Designing an antibody Fv against a Haloarcula CARDB domain-containing protein

The most distinctive residue at this site is a tryptophan on a β-strand, sharing its surface with an isoleucine and a number of acidic and small polar residues. It belongs to a CARDB domain-containing protein from Haloarcula, and the sequence here may be just one domain. All structures and binding effects below come from computation, not measurement.

Target: MQLTNTGSTTQEFEFTVTVDRETVYEETHTVAADEDGATVELDDALPDRQGTITIATTIAGTDISEETTFDDDNCYDVIVEYTGDNVVHWQSGSSDCDAFQ

Starting Fv: VH: QVQLVESGGGVVQPGRSLRLSCAASGFTLRYYRMHWVRQAPGKGLEWVALIFLGSGAKYYSDSVKGRFTISRDNSKNTLYLQLKSLRPDDTAVYYCVGERFGSGRQLLEHWGQGTLVTVSS VL: DIQMTQSPSSLSASIGDRVTITCRASRHINNNLNWYQHKPGRAPKLLIYEASKLYAGVPSRFSGSGSGTDFTFTISSLQPEDFATYYCQQSFSWISAFGGGTKVDIK

Predicted starting complex, target first:
Amino acid sequence: MQLTNTGSTTQEFEFTVTVDRETVYEETHTVAADEDGATVELDDALPDRQGTITIATTIAGTDISEETTFDDDNCYDVIVEYTGDNVVHWQSGSSDCDAFQ
Amino acid sequence: QVQLVESGGGVVQPGRSLRLSCAASGFTLRYYRMHWVRQAPGKGLEWVALIFLGSGAKYYSDSVKGRFTISRDNSKNTLYLQLKSLRPDDTAVYYCVGERFGSGRQLLEHWGQGTLVTVSS
Amino acid sequence: DIQMTQSPSSLSASIGDRVTITCRASRHINNNLNWYQHKPGRAPKLLIYEASKLYAGVPSRFSGSGSGTDFTFTISSLQPEDFATYYCQQSFSWISAFGGGTKVDIK
Repeated sequence: MQLTNTGSTTQEFEFTVTVDRETVYEETHTVAADEDGATVELDDALPDRQGTITIATTIAGTDISEETTFDDDNCYDVIVEYTGDNVVHWQSGSSDCDAFQ
Repeated sequence: QVQLVESGGGVVQPGRSLRLSCAASGFTLRYYRMHWVRQAPGKGLEWVALIFLGSGAKYYSDSVKGRFTISRDNSKNTLYLQLKSLRPDDTAVYYCVGERFGSGRQLLEHWGQGTLVTVSS
Repeated sequence: DIQMTQSPSSLSASIGDRVTITCRASRHINNNLNWYQHKPGRAPKLLIYEASKLYAGVPSRFSGSGSGTDFTFTISSLQPEDFATYYCQQSFSWISAFGGGTKVDIK
């Protein structure tokens, strides 16, 4: 999955992953806004276990946030994009899963 | 008023290349996930490709993967589809489509009128 | 890729009829299904998203239901402007797909 900044300024993405109310990932990532550094890859953020998965993104120092819950047996890939005005969780589902490490 | 206008369609021989353009007005293209959808004569709608905002991530249907390239020029507020190695079954009206922002659910909300590509000898 | 099987391929109906169209996904897609109306010479128009939610400005005679693999689209009382082809579209995967379409004609 990836964090992408399409805004005009560098931002801190406060990103969390929760499985069945247990936080399994919690990191803040600096994502530049320029054309050369607008994306950060997160290779190990998505869990390799079943359960109700909640992902949450907050743009530090702002009221801009988004939360998405996956409550099924499907696997998902996610692109998180900051637009300068809001955050979007773009999701793609699959019934065929590979474990994330 | 949101408006999408496709251009660049025409009659071409098999094996040739063509570039379609889609000019956007009434919204800033860089804030939208963009798609191409086509309809062959007498057939249904077929999703072709999408491009994301910042990462430039691109996804294609199997029917066009390796032959078509989606791209955008945000400074010109324009979406492109480069069609290479054209076949007769690529004959279709090609629609430019803007996705509802914030849904994350691939809502094909804003459509152009389409441009006709005919591939025949 | 996820295949969408839409049924029937065509139907004939009179003004005032209830029209029902079905769509089946080749795998479980939750509620990630949209419905579109397409009239000759016009661009397609989004009617229903998330299987059952009415898009802004769409008349309440249009409705959708279903989850998982089986989905239904209904026009409760067919109007003259509703003669068109209708398509389902899965929005579960970024590699999307439409159903084959259902042409609704005047009986």

Numbering is sequential along each chain and follows no antibody scheme. Binder residues are marked VH or VL, and unmarked residues are the target's. In the starting model, VH Arg33, VH Phe52, VH Leu53, VH Phe101 and VL Trp94 gather around the target's Trp90. Each mutant is made from and compared with the working design, meaning the best so far, which is initially the starting Fv.

Mutant 1. VH Arg33Thr + VL Trp94Tyr is computed to bind far more weakly. In the working design, VH Arg33 rests against Trp90, while VL Trp94 in CDR-L3 spans Asp77 to Ile79 and Trp90 to Ser92, hydrogen-bonding to the Gln91 backbone and, through its own backbone, to Ser92. The mutant cannot be placed reliably. Tyrosine may be too small to cover both strands, though shortening the arginine could also matter.

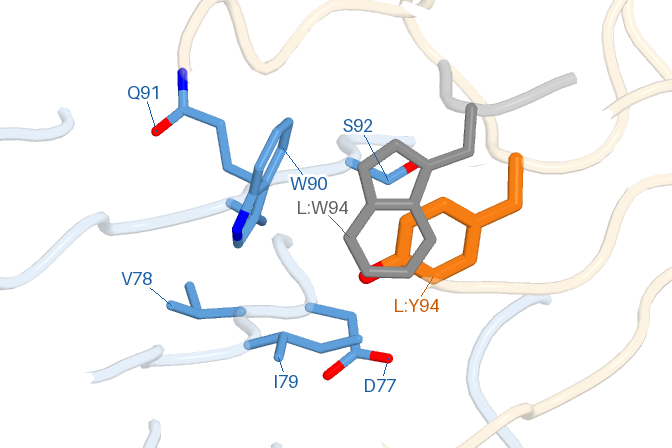
VL Trp94Tyr beside Asp77 to Ile79 and Trp90 to Ser92, with the old side chain gray, the new one orange and target residues blue. Throughout, dashed lines are the polar contacts of just the one model drawn; only those that persist from model to model count as bonds in the text.

Mutant 2. The predicted outcome for VH Phe52Tyr + VH Phe101Thr is a loss. The tyrosine keeps the contacts with Ile79 and Trp90, and the threonine in CDR-H3 still meets Val88 and Trp90 but no longer reaches Thr83. The hydrogen bond from the VH Gly54 backbone to Glu81 also goes. Thinner packing or a poorly accommodated tyrosine hydroxyl could be responsible.

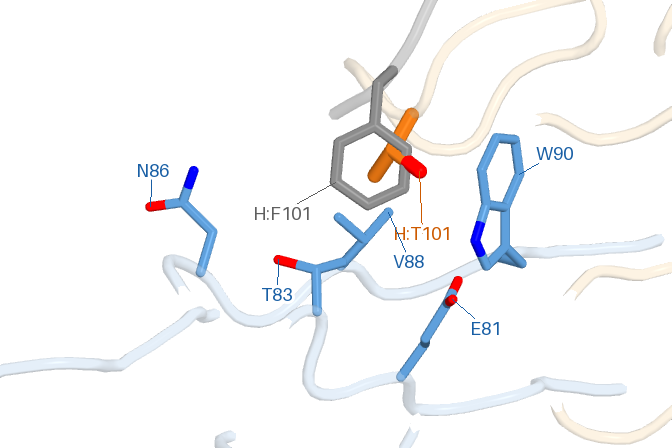
VH Phe101Thr with Thr83, Val88 and Trp90.

Mutant 3. VH Phe52Leu + VH Leu53Lys gives a large predicted affinity loss. The original CDR-H2 residues both lie against Trp90, with the phenylalanine also covering Ile79 and the leucine touching Glu81. Lysine might seem a natural partner for that glutamate, but no dependable complex emerges. Removing a ring and adding a charge together probably spoils the nonpolar cover over Trp90.

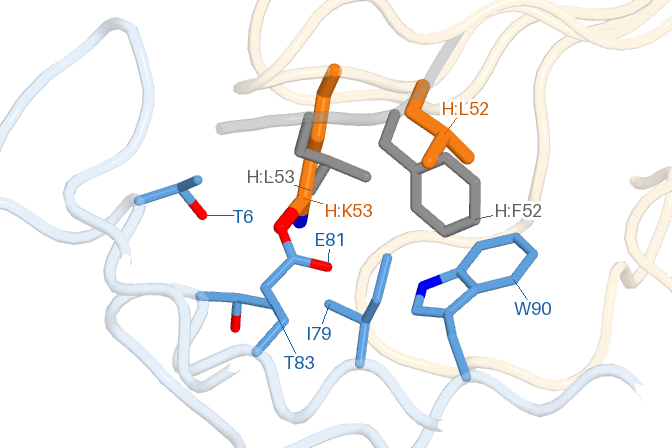
VH Phe52Leu + VH Leu53Lys with Ile79, Glu81 and Trp90.

Mutant 4. For VH Gly54Ala + VH Gly102Arg, the modelled consequence for complex formation is a loss. The alanine touches Thr6 but lacks the glycine's backbone hydrogen bond to Glu81. VH Gly102 only grazed Val88, and arginine there finds no lasting partner. Either glycine may allow a loop shape that a side chain makes less comfortable.

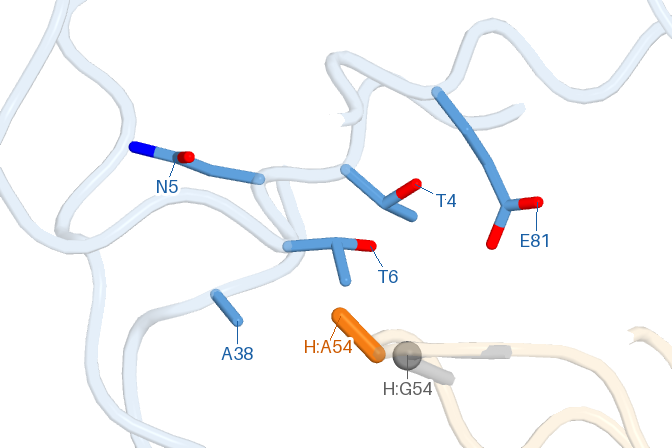
VH Gly54Ala with Thr4, Thr6 and Glu81.

Mutant 5. With VH Gly54Lys + VL Trp94Gln in place, predicted binding is far weaker than for the working design. The residues replaced supplied the Glu81 hydrogen bond and the broad packing around Ile79 and Trp90, and what their replacements touch is uncertain. Glutamine can donate a hydrogen bond as tryptophan does, but its lack of a wide, flat face plausibly contributes to the loss.

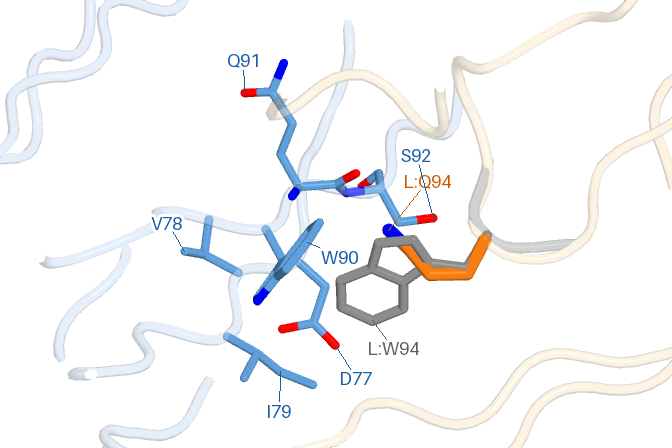
VL Trp94Gln, overlaid on the working design's pose, with Asp77 to Ile79 and Trp90 to Ser92.

Mutant 6. VH Leu53His + VL Trp94Ser is computed to bind much more weakly. Both original side chains pack against Trp90, and the mutant has no trustworthy bound arrangement. Serine leaves most of the indole's space empty and histidine is more polar than leucine, so Trp90 likely loses nonpolar contact from both chains.

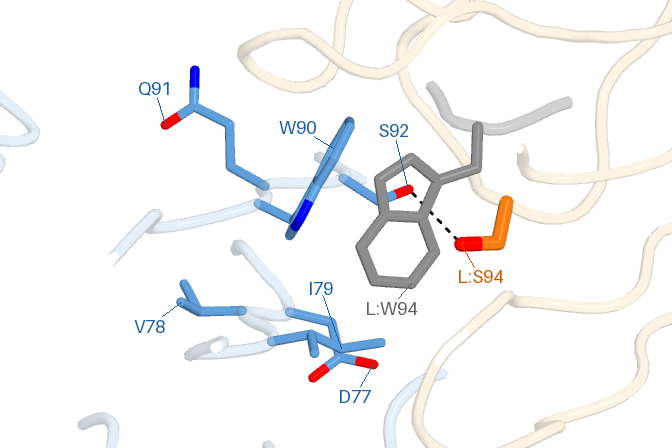
VL Trp94Ser with Asp77 to Ile79 and Trp90 to Ser92.

Mutant 7. The predicted outcome for VH Tyr31Arg + VL Ser93Pro is a large loss. VH Tyr31 in CDR-H1 leaned on Thr83, while VL Ser93 only brushed Ser92 and Gly93. The new contacts cannot be read with confidence. Proline could distort the backbone between VL Phe92 and VL Trp94, which both make main-chain hydrogen bonds to the target, but the lost tyrosine is also a suspect.

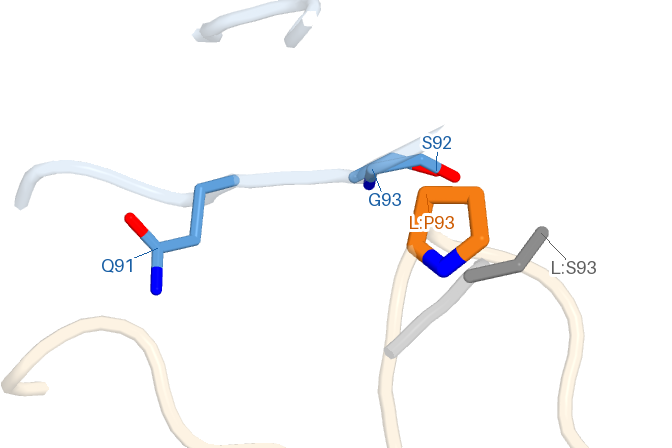
VL Ser93Pro, overlaid on the working design's pose, with Gln91, Ser92 and Gly93.

Mutant 8. VH Glu99Leu + VL Trp94Asn brings a steep drop in predicted affinity. VH Glu99 made only glancing contact with Trp90, whereas VL Trp94 was extensively engaged, and the mutant settles into no convincing complex. Tyrosine, glutamine, serine and asparagine at VL 94 have now each accompanied a large loss. That suggests a need for the indole, although each came with a second change.

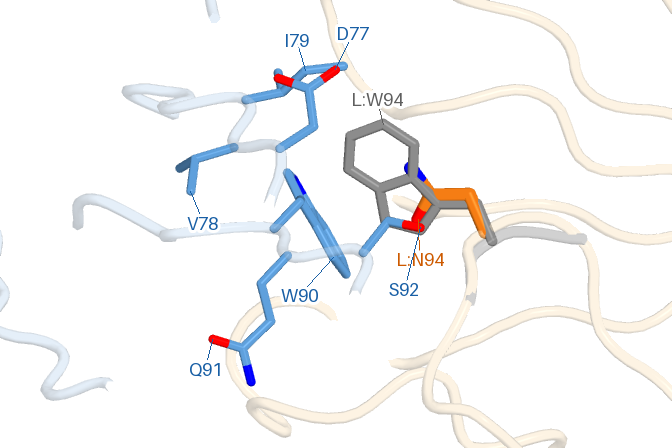
VL Trp94Asn, overlaid on the working design's pose, with Asp77 to Ile79 and Trp90 to Ser92.

Mutant 9. For VH Phe52Met + VH Gly102Met, the expected effect on binding is a large loss. VH Met52 keeps Ile79 but gives up Trp90, and VH Met102 holds nothing consistently. VH Phe101 picks up Glu81, yet hydrogen bonds vanish from VH Gly54 to Glu81, VL Asn30 to Tyr76, and VL Trp94 to Gln91. A ring at VH 52 may help seat the whole Fv.

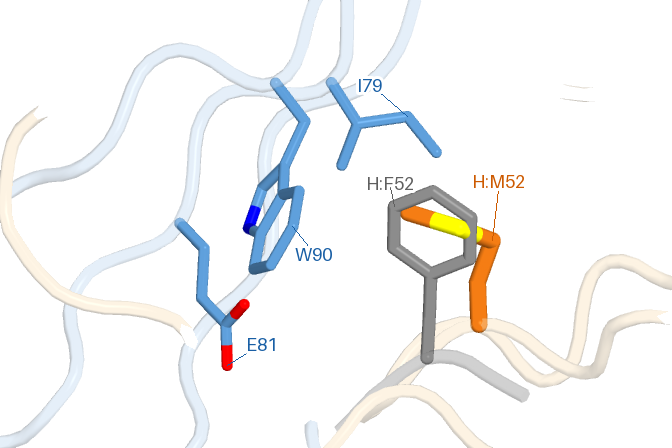
VH Phe52Met with Ile79, Glu81 and Trp90.

Mutant 10. With VL Asn30Tyr + VL Phe92Met in place, modelled binding is far weaker. VL Asn30 in CDR-L1 hydrogen-bonded to Asp72 and Tyr76, and VL Phe92 lay against Asn74, Tyr76 and Gly93, pairing backbones with the last. The mutant's placement is too uncertain to interpret. Tyrosine may crowd a spot suited to a small amide, and methionine may cover Tyr76 less well than a ring.

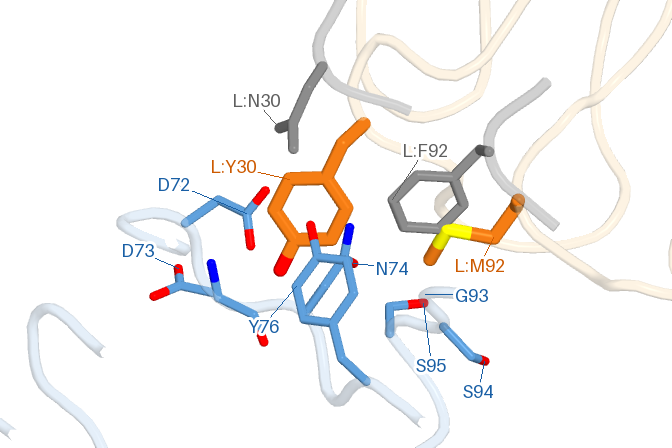
VL Asn30Tyr + VL Phe92Met with Asp72, Asn74, Tyr76 and Gly93.

Mutant 11. VH Gly54Met + VL Ser93Asn gives a predicted affinity loss. Like alanine, methionine at VH 54 trades the Glu81 hydrogen bond for contact with Thr6, though VH Ser55 now bonds to Glu81. VL Asn93 turns a faint contact into a hydrogen bond with the Gly93 backbone, while VL Trp94 slips off Val78. The new bonds apparently do not repay the disturbance.

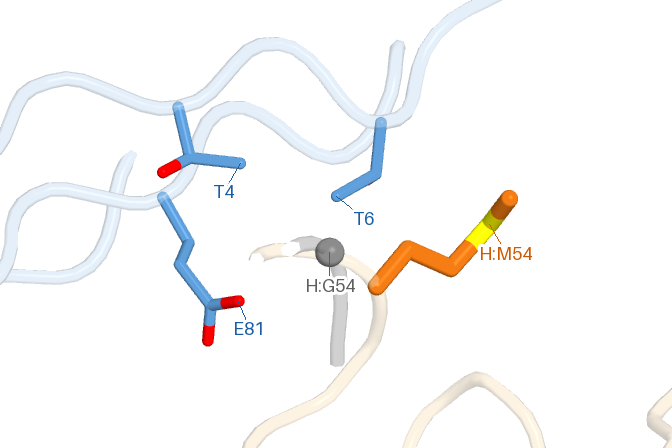
VH Gly54Met with Thr4, Thr6 and Glu81.

Mutant 12. For VH Gly56Arg + VL Arg27Leu, the modelled consequence for complex formation is a gain. VH Gly56 had no stable contact, but arginine reaches an acidic loop, forming a salt bridge with Asp34 and packing against Asp36 and Gly37 while hydrogen-bonding to their backbones. The VL change reduces a hydrogen bond with Ser95 to a light touch. VH Leu53 adds Thr83, and the VH Gly54 bond to Glu81 goes, so that bond seems dispensable. Engaging the loop is the likeliest benefit, though the changes are not separated. Both are carried into the working design.

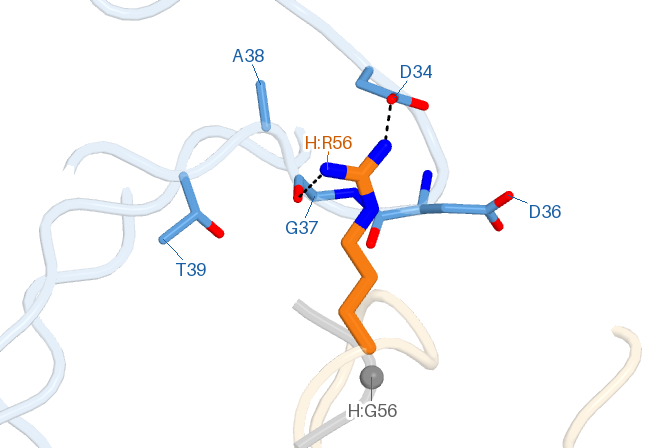
VH Gly56Arg with Asp34, Asp36, Gly37 and Thr39.

Mutant 13. With VH Ala57Tyr + VL Asn32Tyr in place, predicted binding is stronger than for the updated working design. The alanine scarcely reached Ile79, whereas VH Tyr57 packs against Gln2, Thr4 and Ile79 and hydrogen-bonds to Gln2 and Thr39. A ring tipped with a hydroxyl suits this partly polar surface. VH Arg56 now bonds to the Asp36 backbone through its own backbone. VL 32 has no persistent contact before or after, so the contacts point toward VH Tyr57 without proving it responsible. Both changes are kept.

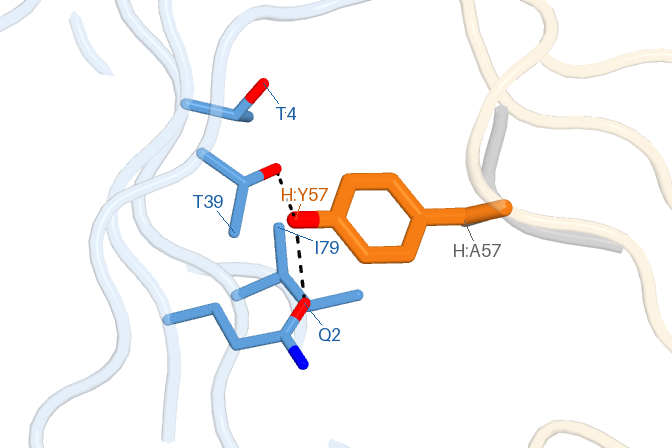
VH Ala57Tyr with Gln2, Thr4, Thr39 and Ile79.

Mutant 14. VH Gly102Asp + VL Tyr55His is computed to leave binding essentially unaltered. The aspartate hydrogen-bonds to Asn86 from a previously unengaged position, VH Arg105 gains packing against Gln91, and VL 55 stays out of steady contact. The new bond may only repay the cost of taking water from a carboxylate. Neither change is kept.

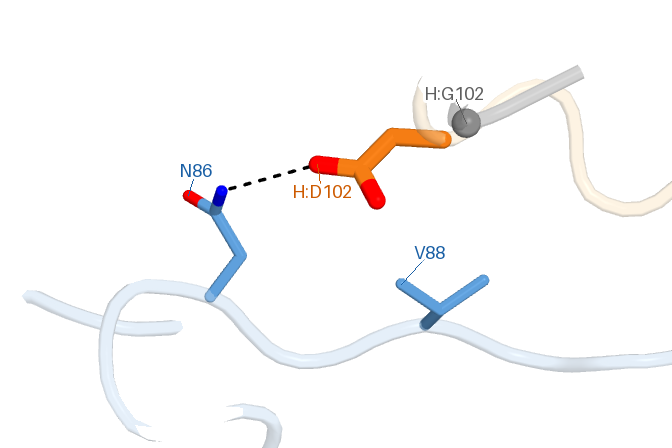
VH Gly102Asp with Asn86 and Val88.

Mutant 15. The predicted outcome for VH Arg100Tyr + VH Gly104Asn is a wash. Where glycine skimmed Trp90 and Gln91, asparagine packs against Trp90 and hydrogen-bonds to the His89 backbone. Neither residue at VH 100 holds the target. The contacts do not explain the lack of benefit, and the working design stands.

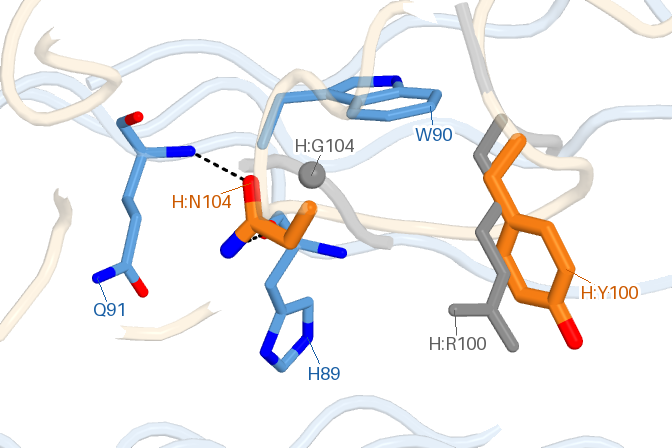
VH Arg100Tyr + VH Gly104Asn with His89, Trp90 and Gln91.

Mutant 16. VH Arg100Tyr + VH Gln106Leu comes out near parity in predicted affinity. Neither CDR-H3 position has a regular target partner before or after, which probably explains the tolerance. VL Trp94 loses its contact with Asp77 at no evident cost. The pair is not adopted.

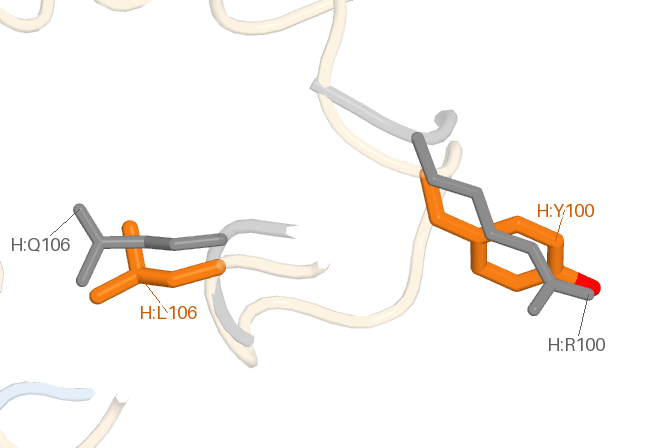
VH Arg100Tyr + VH Gln106Leu, with no target residue close enough to draw.

Mutant 17. For VH Gln106Leu + VL Ser93Asp, the prediction is no real difference in binding. VH 106 remains unengaged, and the aspartate turns a marginal contact into a hydrogen bond with Ser92. VH Arg56 picks up the Asp34 salt bridge, which seems to come and go between models, while VL Trp94 loses its Asp77 packing and Gln91 hydrogen bond. These shifts may cancel, and the working design stays as it is.

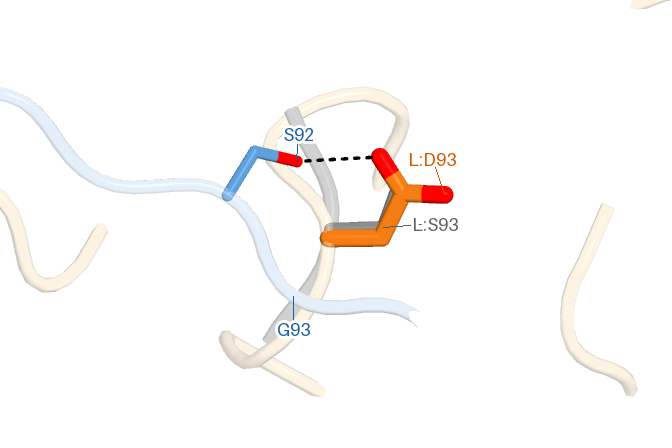
VL Ser93Asp with Ser92 and Gly93.

The best design overall is mutant 13, which carries VH Gly56Arg + VH Ala57Tyr + VL Arg27Leu + VL Asn32Tyr. It is predicted to bind far better than the starting Fv, and its interface is modelled with confidence.

Final Fv: VH: QVQLVESGGGVVQPGRSLRLSCAASGFTLRYYRMHWVRQAPGKGLEWVALIFLGSRYKYYSDSVKGRFTISRDNSKNTLYLQLKSLRPDDTAVYYCVGERFGSGRQLLEHWGQGTLVTVSS VL: DIQMTQSPSSLSASIGDRVTITCRASLHINNYLNWYQHKPGRAPKLLIYEASKLYAGVPSRFSGSGSGTDFTFTISSLQPEDFATYYCQQSFSWISAFGGGTKVDIK

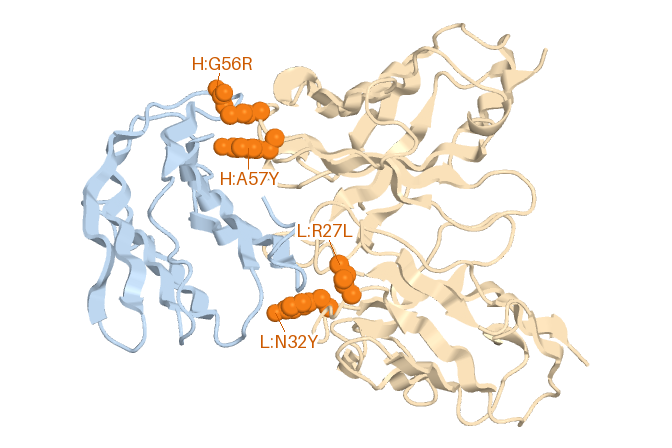
The whole final complex, with the target pale blue, the binder pale orange and side chains that differ from the start as orange spheres.

So what does this target want? The predictions favor a largely aromatic core over Ile79 and Trp90: tryptophan at VL 94, phenylalanine at VH 52 and leucine at VH 53, with VH Arg33 alongside. On one flank, they favor a small amide at VL 30 near Asp72 and Asn74, and a ring at VL 92 against Tyr76, its backbone paired with Gly93. On the other, they favor extending CDR-H2, with arginine at VH 56 reaching the loop at Asp36 and Gly37, and tyrosine at VH 57 reaching Gln2, Thr4 and Thr39. Because all changes came in pairs, these single-position preferences are inferences.

The predictions argue against shrinking the core or making it more polar, replacing VH Gly54, or putting proline at VL 93. Extra hydrogen bonds from VH 102, VH 104 or VL 93 bring no computed gain in the pairs tried. The favored binder keeps its packing around Trp90 and adds side chains that both pack and hydrogen-bond on the neighboring surface.